Interviewer: The target is a protein-glutamate O-methyltransferase from Bacillota, possibly just one domain of it, and the binder is a 64-residue minibinder.

Target sequence: MAMNFDFFNKWVQDNLGIRLEAYKERQMQRRIGNIMQTTGAKTLEEYAKILSKDSKAREEFIEHLTINVTEFYRNKDIFDEFEDVLNKIVVKNTSRPKIWSAACSTGAEPYTLAMILDKNKINGSIVATDIDKVILDKAKSGRYSLHELKNVSKTDISNYFSKKEDGDYEVKPSLKQKITFKRHDLLKDRYESRCDVIVCRNVTIYFKPDARDEVYQNFADALNKGGIFFTGATETINNPEQFGLKKVASFIYQKA

Starting binder: SFRGRSVASAQAFIASAYEDDEDPPPEDAQAVKRVLEEHLRAGNPRRGAVLELYDQLLHLMRGQ

Modelled complex:
């Protein structure tokens, strides 16, 4: 039975404010079909009715839009390369870098950035954004299980986390104070401005090419001259000069 | 069918599958997965990049 995605895309845009048509079509439609079936809905019209009335169903729908990686430092060597670029390029241009962690998920990324700032004695600030309000509440709490921290050194855990009575760990206030969390849709909402670093990793692969290029242009516009854009390993920009960017490291580009 | 053994060949396969918006053949996806697992076991110096490719492949396989 063919599903009415023309209806659903319009409904989601009109009622949830989400631009589903900017996502890769077959991959997104398959994911929506799968989550719809878990609700018992047999049509997208039925699913839309459920979404209109049930906030938990809406939260689950939004969660299916992207992958959420929960482990700190799963990719530490990439962040070590970023730390080198930060010290060699960014701090020479500003003593107070503004960093944007876009699509920050569970918060491991912005807290990793905060630890890098602290270890290097850089007096910067971080804006951390995601479309998913529920994931942002998780990130704001700064609470993580030992499993989520398994790649974090014992020294870093001691310096930046407090063990709680239930066995979880919570990020210390000194790191939390560096980060402002807010909801942001890369496809719809107004972008940050005058950023010295933008980190947006492992989300643009879900967008259609023209929407992805729009996002890249918006990030380039949000950067100060000489600022850097840090991408994911599968998000190579083949023609970065079209956005006024040049590659300066494996996954890092600089605004000319 | 996928016959590469390098991280670069795995990266190209995964990127093409996302770009083309098509389900890769299951046998090819499994072959790419094994290549990435071999690189992780062998201690590839770009471990973080290999892990990111691995996560994207698993997402592609699960959501497809």
């Amino acid at each position: 039975m063919a599903m009415n995605f023309d209806f659903f895309n319009k409904w989601v845009q009109d009622n949830l404010g989400i631009r589903l048509e900017a996502y890769k079509e077959r991959q997104m439609q398959r994911r929506i079909g799968n989550i719809m079936q878990t609700t018992g809905a047999k049509t997208l019209e039925e699913y839309a009715k459920i979404l209109s009335k049930d906030s938990k169903a809406r939260e689950e729908f939004i969660e299916h839009l992207t992958i959420n990686v929960t482990e700190f430092y799963r990719n530490k060597d990439i962040f070590d390369e970023f730390e080198d670029v930060l010290n060699k390029i960014v701090v020479k241009n500003t003593s107070r870098p503004k960093i944007w962690s876009a699509a920050c998920s569970t918060g491991a990324e912005p807290y990793t950035l905060a630890m890098i700032l602290d270890k290097n004695k850089i007096n910067g600030s971080i804006v951390a954004t995601d479309i998913d309000k529920v994931i942002l509440d998780k990130a704001k709490s700064g609470r993580y299980s030992l499993h989520e921290l398994k790649n974090v050194s014992k020294t870093d855990i001691s310096n930046y986390f407090s063990k709680k009575e239930d066995g979880d760990y919570e990020v210390k206030p000194s790191l939390k104070q560096k980060i402002t969390f807010k909801r942001h849709d890369l496809l719809k909402d107004r972008y940050e401005s005058r950023c010295d670093v933008i980190v947006c990793r492992n989300v643009t692969i879900y967008f259609k090419p023209d929407a992805r290029d729009e996002v890249y242009q918006n990030f380039a516009d949000a950067l100060n001259k000489g600022g850097i854009f840090f991408t994911g390993a599968t998000e190579t920009i083949n023609n970065p000069e079209q956005f006024g960017l040049k590659k300066v490291a494996s996954f890092i580009y600089q605004k000319a | 069918s996928f016959r590469g053994r390098s991280v670069a060949s795995a990266q190209a396969f995964i990127a093409s599958a996302y770009e083309d918006d098509e389900d890769p053949p299951p046998e090819d996806a499994q072959a790419v997965k094994r290549v990435l697992e071999e690189h992780l076991r062998a201690g590839n110096p770009r471990r973080g990049a290999v892990l990111e490719l691995y996560d994207q492949l698993l997402h592609l396989m699960r959501g497809q």

What is the site like?

Designer: It spans helices and loops. The target offers basic side chains, including K24, R26, R30, R74 and R201, alongside nonpolar surfaces such as I67, I78, I205 and F251. Every structure and binding outcome we discuss is a computational prediction, not a measurement.

Interviewer: The first trial is E52Y, in the binder's third helix. Is it likely to strengthen binding?

Designer: No, it probably weakens it greatly. Binder E52 forms a salt bridge with target R201 and hydrogen-bonds to N75 and the backbone of A233. With tyrosine, the binder cannot be placed reliably. I infer that a bulky, neutral ring cannot replace a carboxylate among those polar partners.

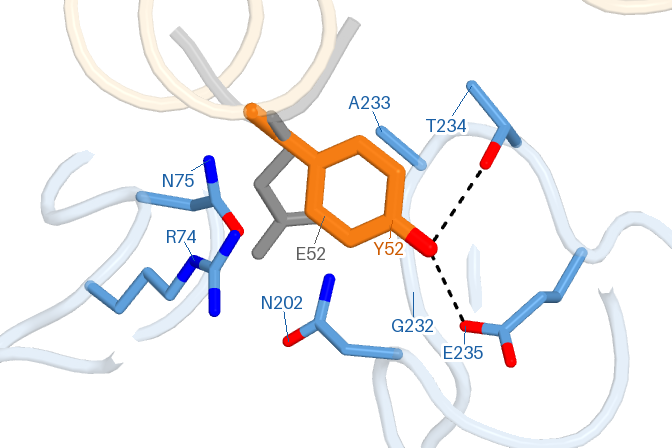
E52Y, with the old side chain gray, the new one orange, and target residues including N75, N202 and A233 blue. Each close-up shows one of several predicted models, with close polar atoms joined by dashes; some don't hold up in repeat predictions, and the text doesn't count them.

Interviewer: Should A49L, in the same helix, be considered a downgrade from the running best, still the starting design?

Designer: Yes, a large predicted downgrade. Binder A49 rests against target F251, and the leucine variant has no convincing docked arrangement. Leucine ordinarily suits an aromatic neighbor, so the contacts don't explain the loss in this design.

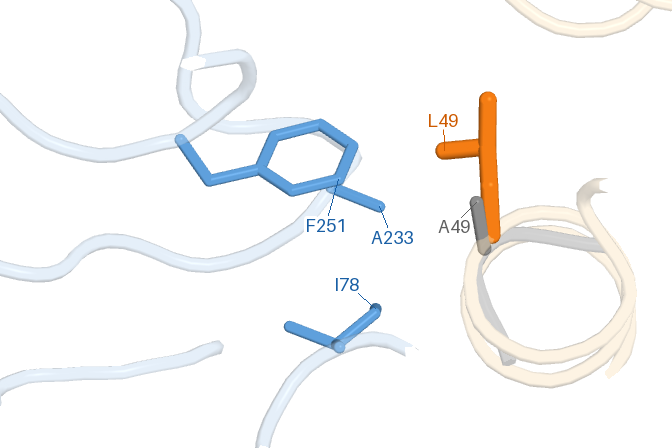
A49L laid onto the earlier design's pose, beside target I78, A233 and F251.

Interviewer: Does D21Y make this binder stickier to the target?

Designer: No, it is predicted to be far less sticky. D21, in a binder loop, lies against target K24 and R26 and hydrogen-bonds to the backbone of E25, R26 and Q27. Tyrosine leaves the binding geometry uncertain. A short, acidic side chain probably fits this backbone and its basic surroundings as a large ring cannot.

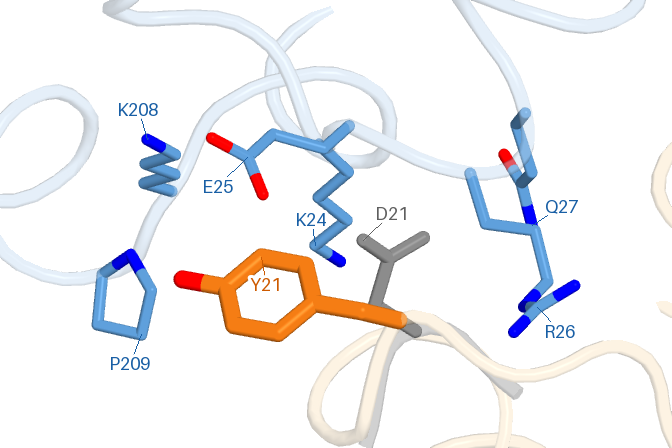
D21Y near target K24, E25, R26 and Q27.

Interviewer: What's the likely effect of L53Y?

Designer: Likely a loss in binding. L53, in the binder's third helix, touches target T234, while the tyrosine variant yields no dependable complex. The longer, more rigid side chain may be hard to accommodate there.

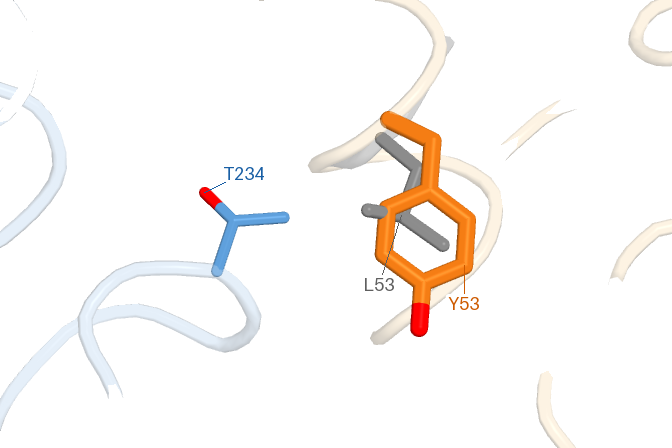
L53Y beside target T234.

Interviewer: Does binding survive Q56N intact?

Designer: Yes, predicted binding is about the same, and the running best stays. Q56, in the binder's third helix, contacts target I205 and T234. The shorter asparagine gives up I205 but adds a hydrogen bond to T234. Elsewhere, binder H59 gains a hydrogen bond to target Y206 and binder E52 settles against N202, while binder L53 leaves T234. These exchanges seem to cancel.

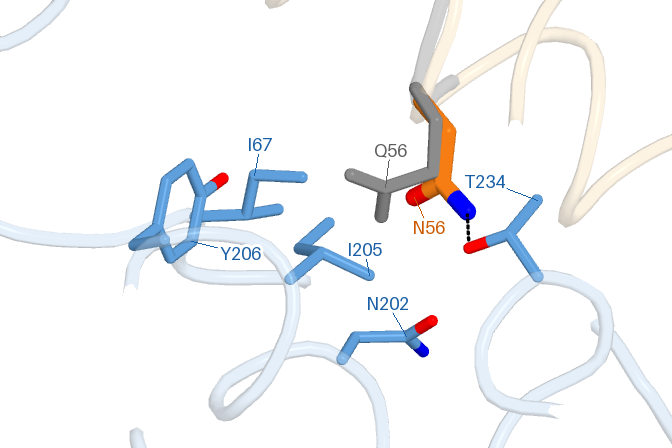
Q56N among target N202, I205, Y206 and T234.

Interviewer: Is D55W likely to strengthen binding?

Designer: No, it probably weakens it. D55, also in the binder's third helix, forms a salt bridge with target R74. Tryptophan instead leans on target V69 and Y73. Binder L51 also loses R74, and binder E52 loses its hydrogen bond to N75 and its packing against A233. The new surface apparently doesn't repay the lost charge pair and disturbed neighbors.

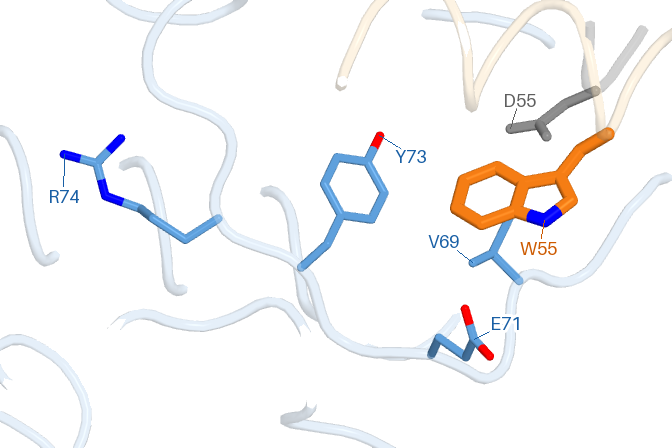
D55W with target V69, E71, Y73 and R74.

Interviewer: Would you call D21N a downgrade from the running best?

Designer: Yes, a predicted downgrade. Asparagine hydrogen-bonds only with target R26, whereas aspartate engages the stretch from K24 to Q27. The two side chains are nearly the same size, which suggests that the charged carboxylate itself matters to this binder loop.

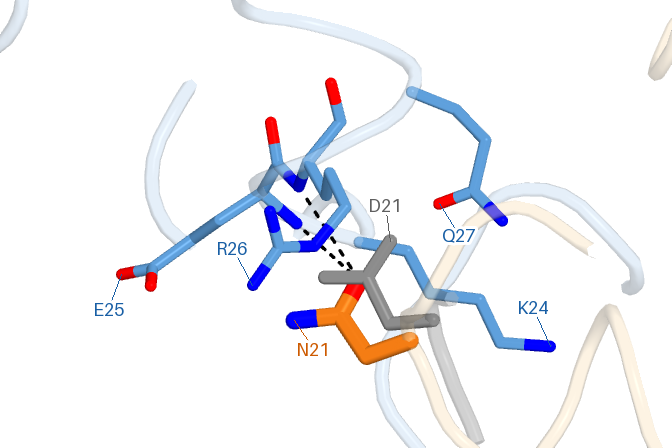
D21N alongside target K24 through Q27.

Interviewer: Does E52I make the binder stickier?

Designer: No, much less sticky in the prediction. Isoleucine's side chain can supply neither glutamate's salt bridge to target R201 nor its hydrogen bonds to N75 and A233, and no trustworthy placement emerges. Since it fares badly without tyrosine's bulk, lost polar bonding is the likelier common cause.

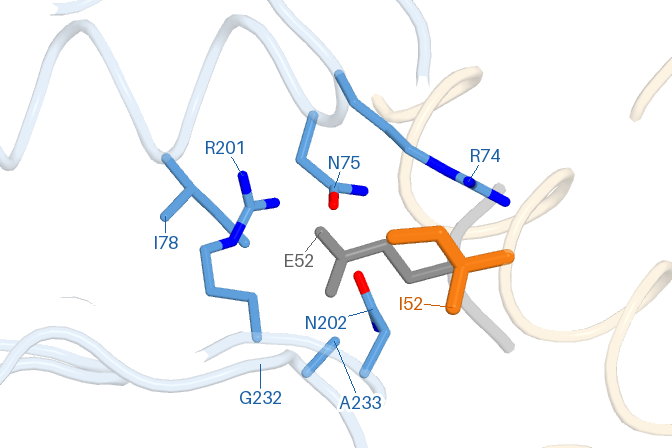
E52I amid target N75, R201, N202 and A233.

Interviewer: What's the likely effect of Q56L?

Designer: Likely a gain in binding, and this becomes the running best. Where glutamine meets target I205 and T234, leucine meets N202 and T234. Binder A15 now touches T234 as binder L53 lets go, and binder E52 rests against N202. Those last two shifts also accompany Q56N, so they are unlikely to explain the gain alone. Leucine may simply be easier to bury than either amide.

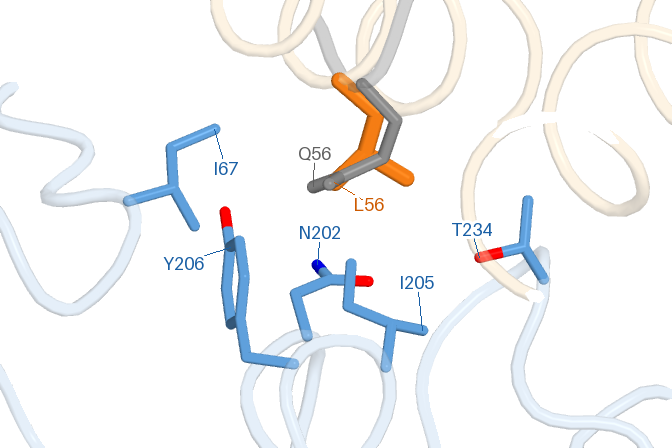
Q56L surrounded by target I67, N202, I205 and T234.

Interviewer: With Q56L carried forward, does binding survive G63Y intact?

Designer: Yes, it is modelled as essentially unchanged, and the mutation isn't kept. G63, in the binder's terminal loop, hydrogen-bonds through its backbone to target N34. Tyrosine instead lies against R30 and N34, apparently an even trade.

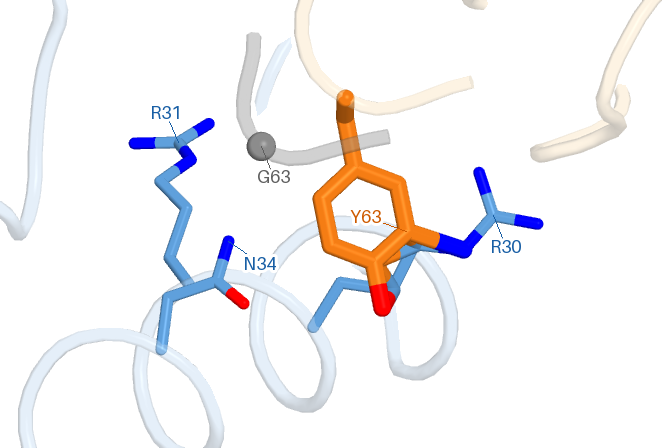
G63Y next to target R30, R31 and N34.

Interviewer: Is E52H likely to strengthen binding?

Designer: No, it probably weakens it severely. In the running best, binder E52 bonds with target N202 as well as N75, R201 and A233. The histidine variant has no credible binding position. Histidine can form hydrogen bonds, so polarity alone seems insufficient without glutamate's charge and shape.

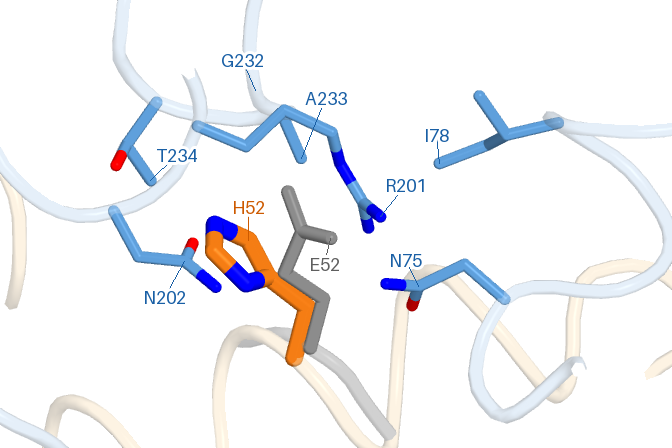
E52H with target N75, R201, N202 and A233.

Interviewer: Should L51D count as a downgrade from the running best?

Designer: Yes, it is expected to bind less well. L51, in the binder's third helix, lies against target R74. Aspartate might seem a natural partner for arginine, but it hardly reaches it, and binder R46 loses its salt bridge to target E81. Leucine probably supplies useful nonpolar contact with arginine's long side chain.

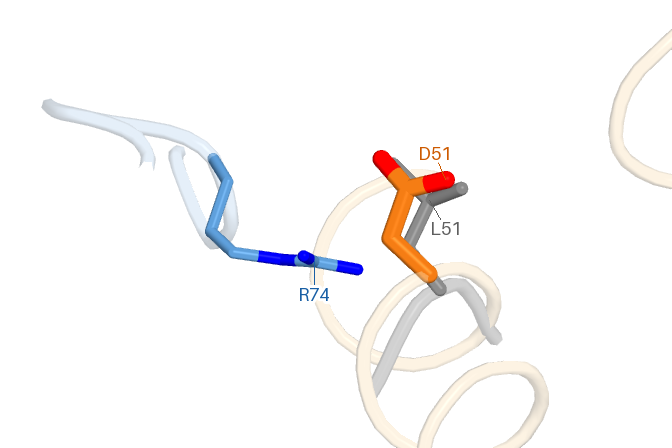
L51D beside target R74.

Interviewer: Does D21Q make the binder stickier?

Designer: No, it is computed to be far less sticky. Glutamine still touches target R26 and bonds to its backbone, but aspartate's contacts with K24, E25 and Q27 vanish. A new backbone hydrogen bond from binder G48 to target N75 doesn't compensate. Extra length on top of lost charge may explain why it fares worse than asparagine.

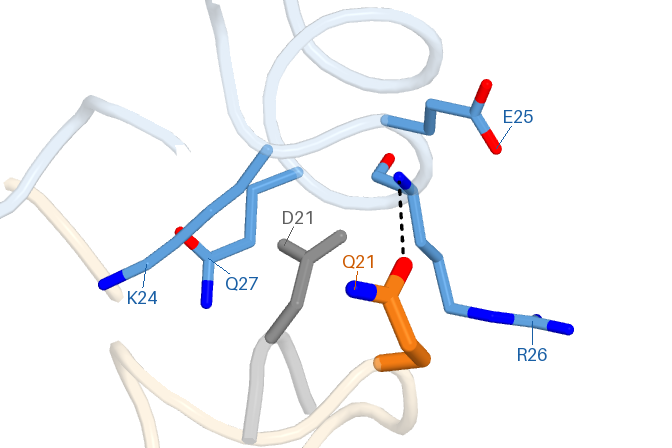
D21Q near target K24, E25, R26 and Q27.

Interviewer: What effect would you expect from G48H?

Designer: Likely a large loss in binding. G48, in the binder's third helix, hydrogen-bonds through its backbone to target D77. Histidine replaces that with contacts to target R74, N75, K76 and N151, while binder R46 loses E81 and binder L51 loses R74. Glycine probably permits a close approach that histidine obstructs, so touching more residues need not mean fitting better.

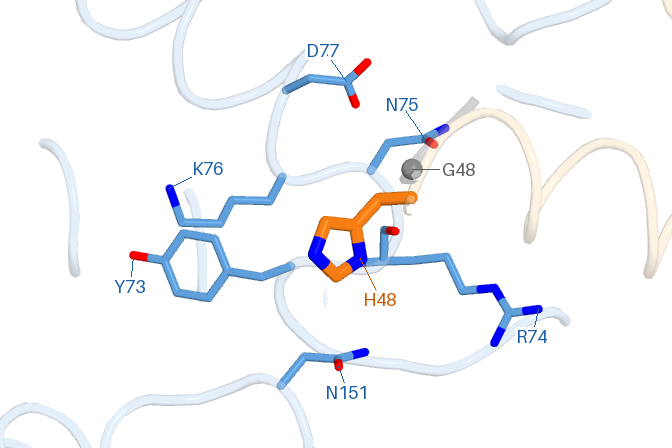
G48H among target R74, N75, K76, D77 and N151.

Interviewer: Does binding come through Q64K intact?

Designer: Yes, intact by prediction, with no gain to carry forward. At the binder's last position, glutamine only grazes target R30, and lysine only brushes R31 and I67. Neither seems engaged enough to matter.

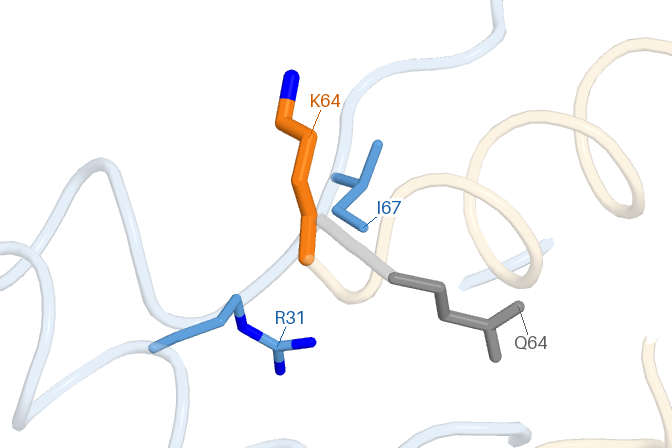
Q64K near target R31 and I67, with the old binder laid onto the new pose.

Interviewer: Is A49L, now on the design carrying Q56L, likely to strengthen binding?

Designer: Yes, likely by a large margin, making it the running best. Here binder A49 touches target I78, and leucine reaches both I78 and F251, plausibly filling a hydrophobic patch. Binder Q64 gains contact with target R30, although binder R46 loses its bridge to E81 and binder E52 its packing against N202.

The same mutation is strongly unfavorable in the starting design, which differs only at position 56. Perhaps L56 seats the helix so that another leucine fits, but the contacts don't establish that.

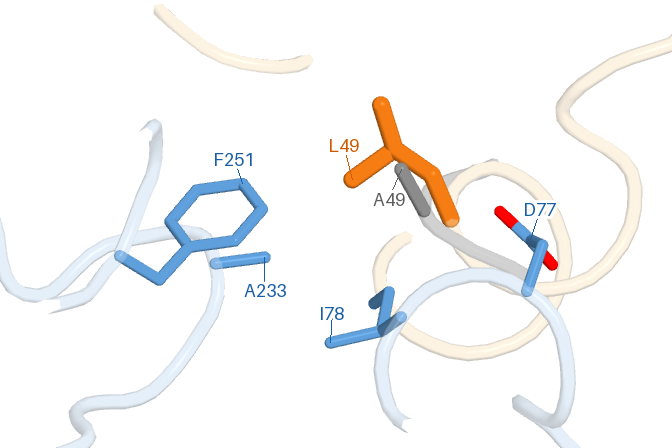
A49L with target D77, I78, A233 and F251.

Interviewer: Which design is best overall?

Designer: The one carrying Q56L and A49L. It is predicted to bind far better than the start, and its interface is modelled with confidence.

Final binder: SFRGRSVASAQAFIASAYEDDEDPPPEDAQAVKRVLEEHLRAGNPRRGLVLELYDLLLHLMRGQ

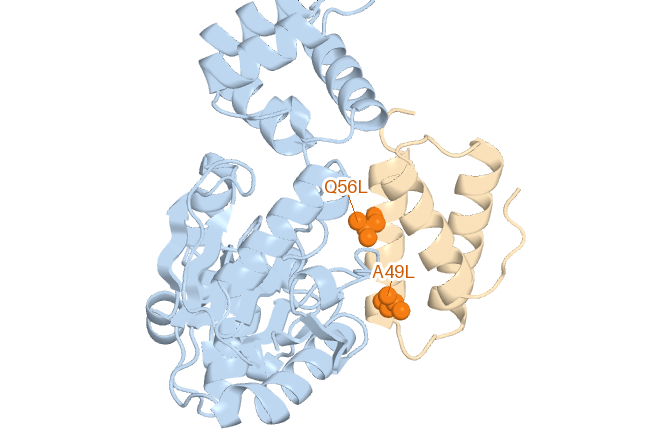
The whole final complex, with the target pale blue, the binder pale orange, and the A49L and Q56L side chains as orange spheres.

Interviewer: So what does this target want from a binder?

Designer: The predictions favor two acidic anchors on the binder: D21 against the target backbone from E25 to Q27, and E52 among target R201, N75, N202 and A233. They favor glycine at binder position 48, with L51 and D55 meeting target R74 through packing and charge respectively. They also favor leucine at 56, against target I67, N202 and T234, and, once that is present, leucine at 49, against I78 and F251.

They show little preference among the residues tried at binder positions 63 and 64. They argue against neutral replacements for either anchor, aspartate at 51, bulky rings at 48, 53 or 55, and leucine at 49 while 56 is still glutamine.